The target is (R)-2-hydroxyglutarate dehydrogenase (hgdH) from Acidaminococcus fermentans.

Target sequence: MKVLCYGVRDVELPIFEACNKEFGYDIKCVPDYLNTKETAEMAAGFDAVILRGNCFANKQNLDIYKKLGVKYILTRTAGTDHIDKEYAKELGFPMAFVPRYSPNAIAELAVTQAMMLLRHTAYTTSRTAKKNFKVDAFMFSKEVRNCTVGVVGLGRIGRVAAQIFHGMGATVIGEDVFEIKGIEDYCTQVSLDEVLEKSDIITIHAPYIKENGAVVTRDFLKKMKDGAILVNCARGQLVDTEAVIEAVESGKLGGYGCDVLDGEASVFGKDLEGQKLENPLFEKLVDLYPRVLITPHLGSYTDEAVKNMVEVSYQNLKDLAETGDCPNKIK

Starting nanobody, numbered sequentially along the chain: QVQLQESGGGLVQPGSSLRLSCAASGFDFSSYAMAWVRQAPGKGPEWVSSIYYSGTRTHYATSVKGRFSISRDNPSKTLYLQMNSLRPEDSAVYYCARMDKVIMGYTYDYRGQGTQVTVSS

Predicted complex (target, then binder):
């Protein structure tokens, strides 16, 4: 079976090759994303494709895949909005995704951003990079063991974040739509209002539910403690970006960290140094460094996360090819 | 075995109120988020309202916000929907649904037989 893998970086190649030892596919990995007619045509002679979130399986590209004889569409992502699922089903493409790959990778990045904001390390290291070693009042920090950390969303990722903060000595509280059993040793489950009122640090690990809209609104921010830290490594749509900018500018938020932005495709993955960003909200966010930290969707860019994405994608393809079904089939 | 039994529907005039109830059994009701979903003849299901396991947060479809109020009584394992200022377009079969967490959100894994609400002069 011949498999074309899009959006593969050189550092990921050994993982793709090692994981393939159990499957024996004829793999080709390219750095390109599926985003043009030309990159869709790269799939000539291939039976399956493995996509990334910046790959667009729109109607044009799906028509090309159908004409080329591509049979299976896999995505090594948890999100599937980059695929026109209804049209792909109409054309008869079986599709599968990777629902989870490393809760630790994402939780660790959220903890990292929170700690950088709490301890002012971006501010401090940006100054020492310019040979300024003066200590000033903006470097004074609260120790995390004296903080309450609020976790919004207590799924697999949120529980790992709660465990890490608890291990660092923080008081950890959390909120979820469901009662989460078995967390009592490291997290107290409370209402959202209690999270907002008590937390020095809030980290967002909730799913985005279109009908509910953003979780972090102006009202959410008003209820937070003055000077609290907010981190979002889940979905960009969970946060009203303009409201967060206003809150940082006013000092309501002491810091904001994110690995995601609503509309991030316009900037993430691109070298825009020296250029004005088209989205004025993103321009403002960048200007707020080091009180705002932006990582460009790196949550799953780790050894364990890539290994799991690739292994699950290869297994999904095997299951689809052998039985016509798999546990991770896109409905 | 999970069971959900809706009641409280009926035929009423526009502007009237109704209170729907849902008796739940066969699962740990107090641990689950719950929803009301309605379906008018010839239309697909429409989400109406949802409520957190604890009852502390609620969400409403735009079409019912301000008129409907969802609540729950965990000790009696009962879900409610207070429907005020009813309109003809609220006419539907109303279903009590148990929410289930899925990878990118939630779905409904069980619902009852439904209760008919008809708003007509």
């Amino acid at each position: 079976m011949k498999v074309l893998c899009y959006g593969v970086r050189d550092v990921e190649l050994p993982i793709f090759e090692a994981c393939n030892k159990e499957f024996g596919y004829d793999i080709k990995c390219v750095p390109d994303y599926l985003n043009t007619k030309e990159t869709a045509e790269m799939a000539a002679g291939f039976d399956a494709v493995i996509l990334r979130g910046n790959c667009f399986a729109n109607k044009q590209n799906l028509d090309i895949y159908k004409k080329l004889g591509v049979k299976y569409i896999l995505t090594r992502t948890a999100g599937t909005d980059h695929i026109d699922k209804e049209y792909a089903k109409e054309l008869g493409f079986p599709m599968a995704f990777v629902p989870r790959y490393s809760p630790n990778a994402i939780a660790e990045l959220a903890v990292t951003q929170a700690m950088m904001l709490l301890r002012h390390t971006a501010y401090t290291t940006s100054r020492t990079a310019k040979k300024n070693f003066k200590v000033d009042a903006f470097m004074f920090s609260k120790e995390v063991r004296n903080c309450t950390v609020g976790v919004v969303g207590l799924g697999r990722i949120g529980r790992v974040a709660a465990q890490i903060f608890h291990g660092m000595g923080a008081t950890v509280i959390g909120e979820d739509v469901f009662e989460i059993k078995g967390i009592e040793d490291y997290c107290t489950q409370v209402s959202l209002d209690e999270v907002l009122e008590k937390s020095d640090i809030i980290t967002i690990h909730a799913p985005y539910i279109k009908e509910n809209g953003a979780v972090v609104t102006r009202d959410f921010l008003k209820k937070m403690k003055d000077g609290a830290i907010l981190v979002n490594c889940a979905r960009g749509q969970l946060v009203d970006t303009e409201a967060v900018i206003e809150a940082v500018e006013s000092g309501k938020l002491g810091g904001y960290g994110c690995d995601v932005l609503d509309g991030e495709a316009s900037v993430f993955g691109k070298d825009l140094e020296g250029q004005k960003l088209e989205n004025p909200l993103f321009e403002k966010l960048v200007d707020l460094y080091p009180r705002v930290l932006i990582t460009p969707h790196l949550g799953s860019y780790t050894d364990e996360a890539v290994k799991n994405m690739v292994e699950v994608s290869y297994q999904n393809l095997k299951d689809l090819a052998e039985t016509g079904d798999c546990p991770n089939k896109i409905k | 075995q999970v069971q959900l039994q809706e009641s409280g529907g009926g035929l009423v005039q526009p502007g009237s109120s109704l209170r729907l109830s849902c008796a739940a059994s066969g699962f740990d009701f107090s641990s689950y988020a719950m929803a009301w979903v309605r379906q008018a003849p010839g239309k697909g299901p429409e989400w109406v309202s949802s409520i957190y396991y604890s009852g502390t947060r609620t969400h409403y479809a735009t079409s019912v916000k301000g008129r409907f109020s969802i609540s729950r009584d965990n000790p009696s394992k009962t879900l409610y929907l207070q429907m005020n200022s009813l309109r003809p377009e609220d006419s539907a079969v109303y279903y009590c649904a148990r929410m289930d967490k899925v990878i990118m959100g939630y779905t409904y894994d069980y619902r009852g037989q439904g209760t008919q609400v008809t708003v007509s002069s």

All structures and outcomes here are computed rather than measured, with each mutation's effect inferred from a prediction of the interface.

## Variant 1: positions 53 and 100

The binder takes two mutations, Y to H at position 53 in CDR2 and D to L at position 100 in CDR3. Y53 forms a backbone-to-backbone hydrogen bond with target V177 and lies against F178, E179 and Q189, while D100 only grazes F178.

The variant is predicted to bind far more weakly than the starting design, which remains the parent sequence. It cannot be placed reliably on the target, and the loss cannot be assigned to either mutation alone.

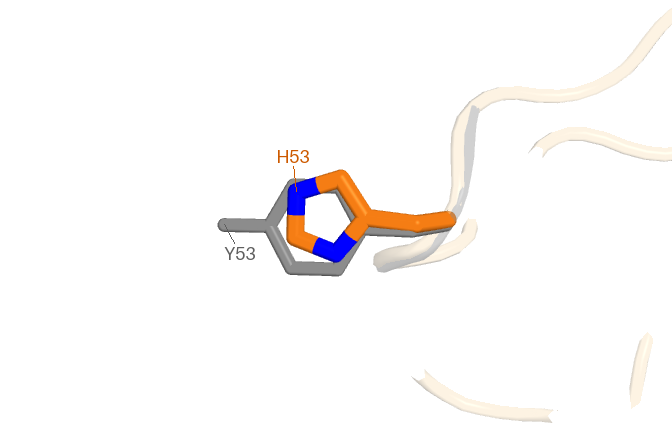
Y to H at position 53, with the old binder overlaid on the new pose: the old side chain is gray, the new one orange, and target residues, blue in close-ups, are here too distant to appear. The close-ups each come from a single predicted structure, whose polar contacts are dashed; a bond that most other predictions lack is treated as absent in the text.

## Variant 2: positions 32 and 59

Y to I at position 32 in CDR1 accompanies H to S at position 59 in CDR2. Y32 rests on target F178, and H59 on target N212.

Computed binding goes down. I32 still touches F178 and S59 hydrogen-bonds to N212, but binder M99 leaves F178, and binder D28 and K101 lose their salt bridges to target K181 and D176. These losses may outweigh the new bond, though either mutation could be responsible.

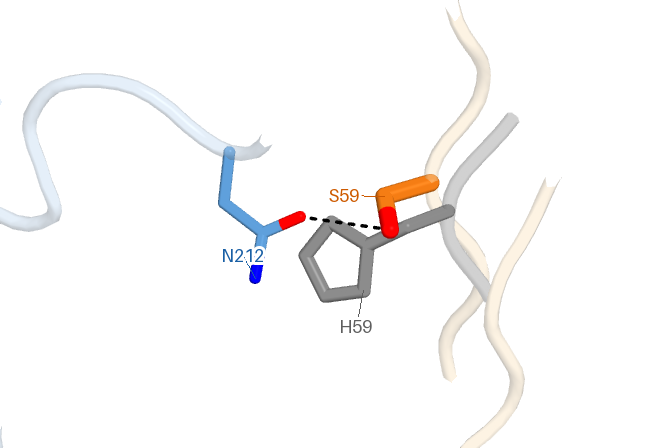
H to S at position 59, beside target N212.

## Variant 3: positions 100 and 103

Both mutations fall in CDR3: D to V at position 100 and I to A at position 103. D100 has marginal contact with target F178, and I103 sits against target F97 and P99.

This pair is predicted to bind much more tightly, and both mutations enter the parent sequence. V100 and A103 keep the same partners, while binder M104 gains contact with target G79. Removing a charge or trimming bulk may let the loop settle better, but the two effects cannot be separated.

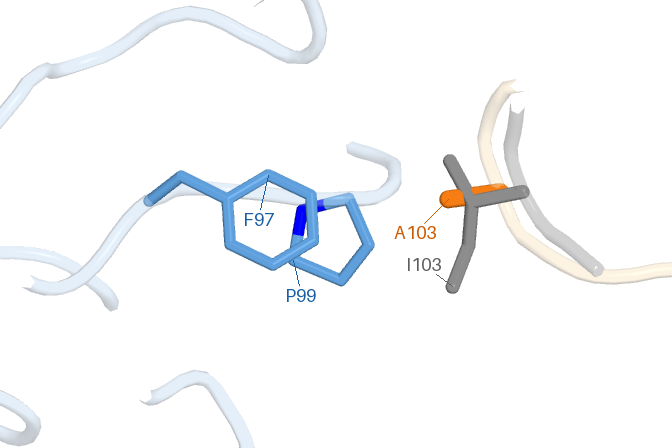
I to A at position 103, with target F97 and P99.

## Variant 4: position 53

Y to K at position 53 puts a flexible, positive side chain in place of the ring that lies along target F178, E179 and Q189.

Computed binding drops sharply, so Y53 stays. No dependable bound arrangement emerges. Both variants that replace this tyrosine fare badly, suggesting that its broad ring supports the backbone pairing with target V177.

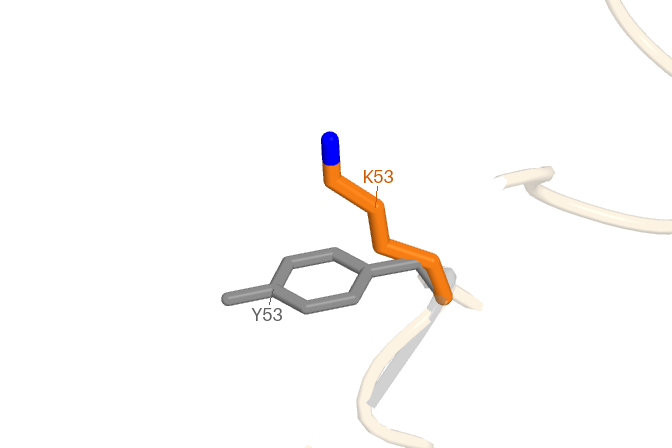
Y to K at position 53, with the old binder overlaid on the new pose and no target residue near enough to draw.

## Variant 5: position 31

The mutation is S to R at position 31 in CDR1. S31 pairs backbone to backbone with target E179 and makes a further hydrogen bond to that residue.

The variant is predicted to bind worse than the parent sequence. R31 keeps the backbone bond and touches target E179 and K181, but the further hydrogen bond disappears, as does the salt bridge from binder D28 to K181. Arginine might seem a natural partner for glutamate, yet its length probably disturbs this arrangement, and K181 shares its charge.

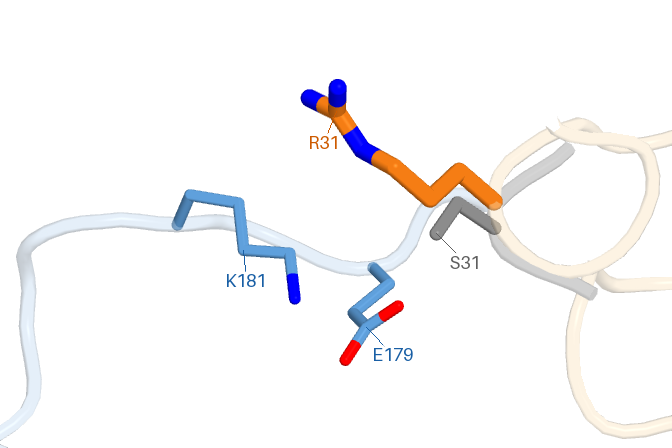
S to R at position 31, near target E179 and K181.

## Variant 6: position 31

S to N at position 31 offers target E179 a neutral amide in place of the serine hydroxyl.

Predicted binding is far weaker, and serine is retained. The modelled complex is too uncertain for its contacts to explain so large a loss, but polarity alone appears insufficient here.

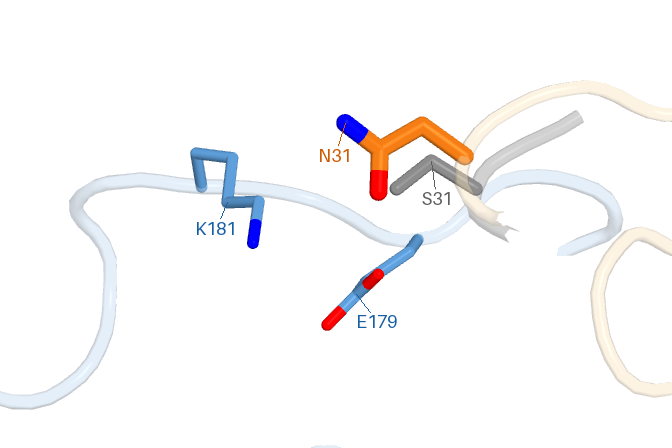
S to N at position 31, with target E179 and K181.

## Variant 7: position 104

In CDR3, M to E at position 104 introduces a negative charge where methionine leans on target A78 and G79.

Computed binding goes up, and E104 joins the parent sequence. It hydrogen-bonds to the backbone of G79. Glycine leaves its backbone accessible, so a polar partner plausibly suits this loop better than a hydrophobic one.

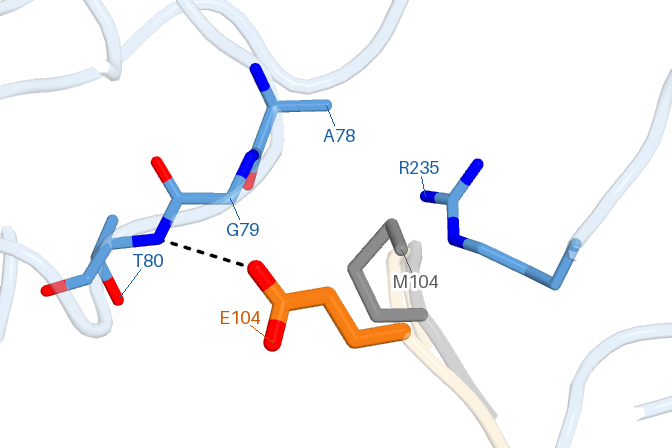
M to E at position 104, among target A78, G79, T80 and R235.

## Variant 8: position 101

Next comes K to Y at position 101 in CDR3. In the current parent sequence, K101 lies against target F178, without the salt bridge to D176 seen at the start.

The tyrosine variant is predicted to bind more weakly and is set aside. Y101 touches F178 and hydrogen-bonds to D176, and binder S31 and H59 also gain hydrogen bonds. However, binder Y52 loses contact with target E175, and binder Y53 loses a hydrogen bond to target Q189. The new bonds may not repay the removal of a positive charge near acidic D176.

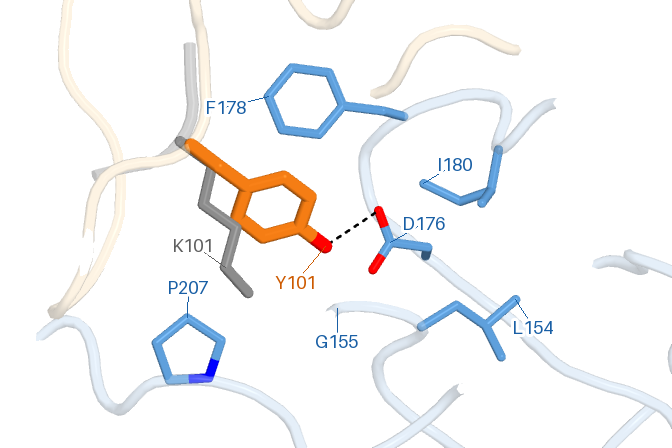
K to Y at position 101, with target residues including G155, D176 and F178.

## Variant 9: position 101

K to H at position 101 replaces the lysine on target F178 with a shorter, mostly uncharged ring.

Computed binding falls, leaving the parent sequence unchanged. H101 still meets F178, but binder A33 loses contact with target V177, and Y52 and Y53 suffer the same losses as in variant 8. Together, these variants suggest that a ring substitutes poorly for a long, positive side chain.

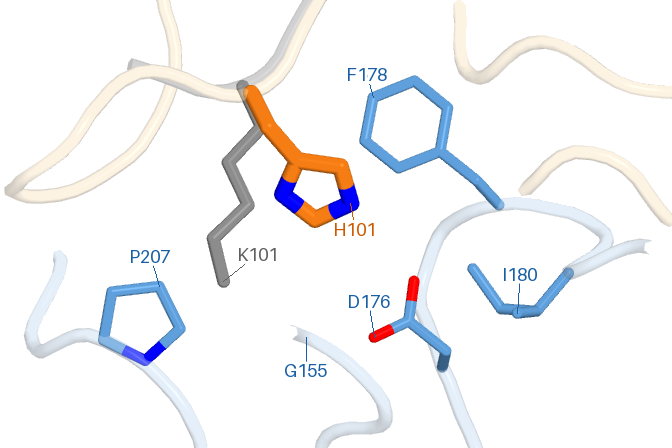
K to H at position 101, with target G155, D176, F178, I180 and P207.

## Variant 10: position 106

Y to W at position 106 enlarges a CDR3 aromatic residue that nestles among target V177, F178, P207 and I209.

The variant is predicted to bind far worse, so Y106 is kept. With no trustworthy placement of the binder, the new contacts are unknown. A reasonable inference is that this hydrophobic patch fits tyrosine closely and cannot accommodate tryptophan.

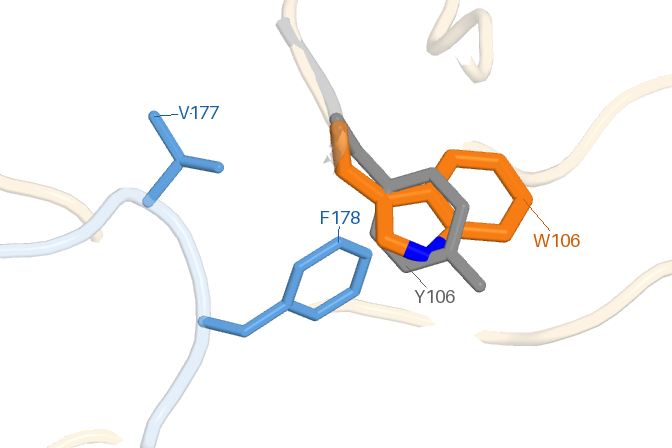
Y to W at position 106, with the old binder overlaid on the new pose beside target V177 and F178.

## Variant 11: position 101

K to R at position 101 exchanges the amine of the lysine resting on target F178 for a guanidinium group.

Computed binding rises slightly, and R101 is carried forward. It keeps the F178 contact, reaches target G155 and forms a salt bridge with D176. Arginine probably benefits from retaining the charge that tyrosine and histidine lack while extending farther than lysine. Binder Y53 loses its hydrogen bond to target Q189 here too, so that loss alone is unlikely to explain variants 8 and 9.

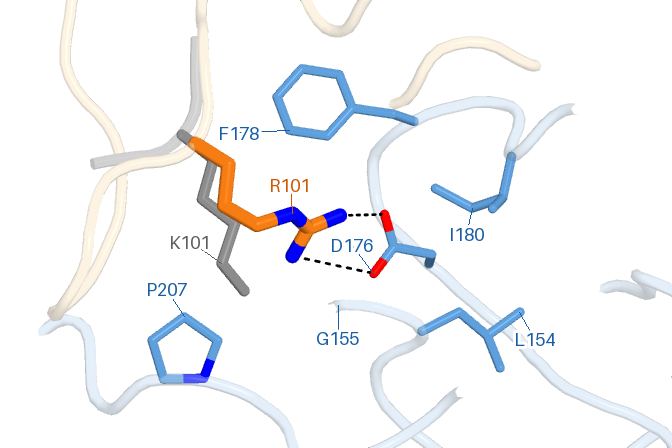
K to R at position 101, with target residues including G155, D176 and F178.

## Variant 12: position 32

Y to F at position 32 removes the hydroxyl from a CDR1 ring that contacts target F178.

Predicted binding is essentially unchanged, and the parent sequence keeps Y32. F32 makes the same contact, suggesting that the hydroxyl is dispensable. Binder R57 loses a salt bridge with target E175 at no evident net cost.

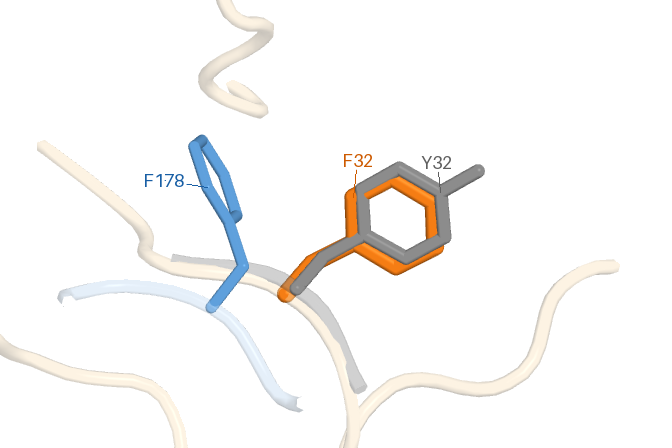
Y to F at position 32, beside target F178.

## Variant 13: position 31

S to K at position 31 places a long, positive side chain where serine hydrogen-bonds to target E179.

This variant is predicted to bind more weakly and is not kept. As with arginine, the backbone bond survives, while the additional hydrogen bond and the salt bridge from binder D28 to target K181 are lost. Binder Y32 also leaves target F178. Every replacement tried is larger than serine, which points to a preference for a small hydrogen-bonding residue.

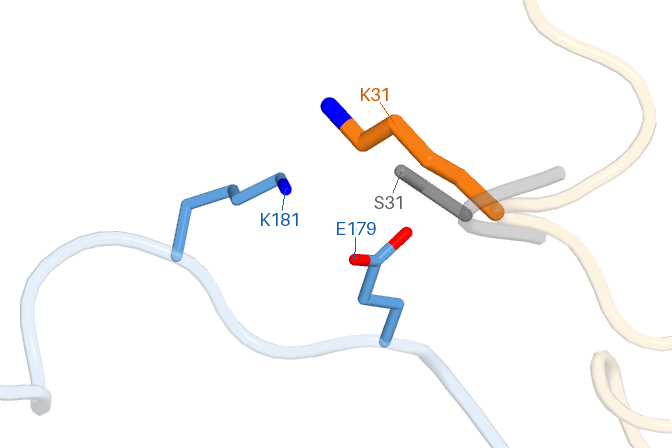
S to K at position 31, near target E179 and K181.

## Variant 14: position 33

A to Y at position 33 in CDR1 puts a large ring where a methyl group touches target V177 and F178.

Computed binding stays about level, so A33 remains. Y33 touches the same residues. Binder Y52 and E104 gain hydrogen bonds, but binder R57 loses its salt bridge to target E175 and binder M99 leaves F178. The gains and losses may simply cancel.

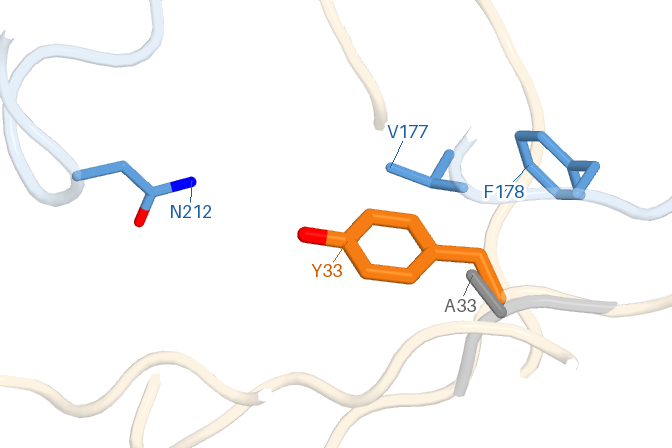
A to Y at position 33, with target V177, F178 and N212.

## What the predictions favor

The best design is variant 11, predicted to bind far more tightly than the start. It carries D to V at position 100, K to R at position 101, I to A at position 103 and M to E at position 104.

Final sequence: QVQLQESGGGLVQPGSSLRLSCAASGFDFSSYAMAWVRQAPGKGPEWVSSIYYSGTRTHYATSVKGRFSISRDNPSKTLYLQMNSLRPEDSAVYYCARMVRVAEGYTYDYRGQGTQVTVSS

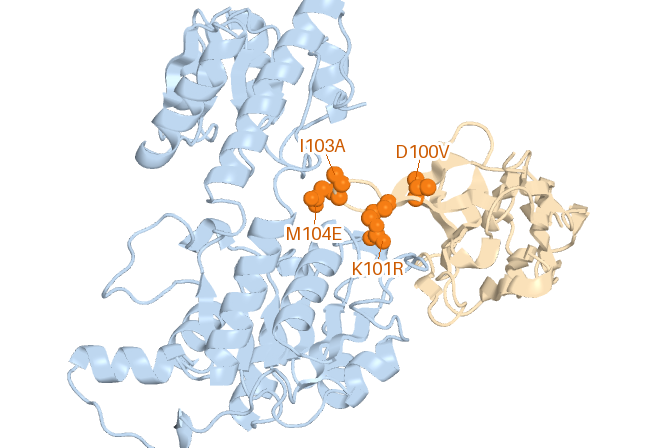
The whole final complex, with the target pale blue, the binder pale orange and side chains that differ from the start as orange spheres.

The modelled interface centers on the target stretch from E175 to K181, especially F178, which binder positions 32, 33, 53, 99, 101 and 106 surround. The predictions favor tyrosine at 53 and 106, and accept tyrosine or phenylalanine at 32 and alanine or tyrosine at 33.

Around this core, they favor well-fitted polar side chains: serine at 31 for target E179, and a long positive residue at 101, with arginine slightly ahead, for target D176. Glutamate is preferred at 104, where in the final model it touches target A78 and G79 and forms a salt bridge with R235. Valine at 100 and alanine at 103 are supported only as a pair.

The predictions argue against larger residues at 31, lysine at 53, rings at 101 and tryptophan at 106, and against combining histidine at 53 with leucine at 100, or isoleucine at 32 with serine at 59.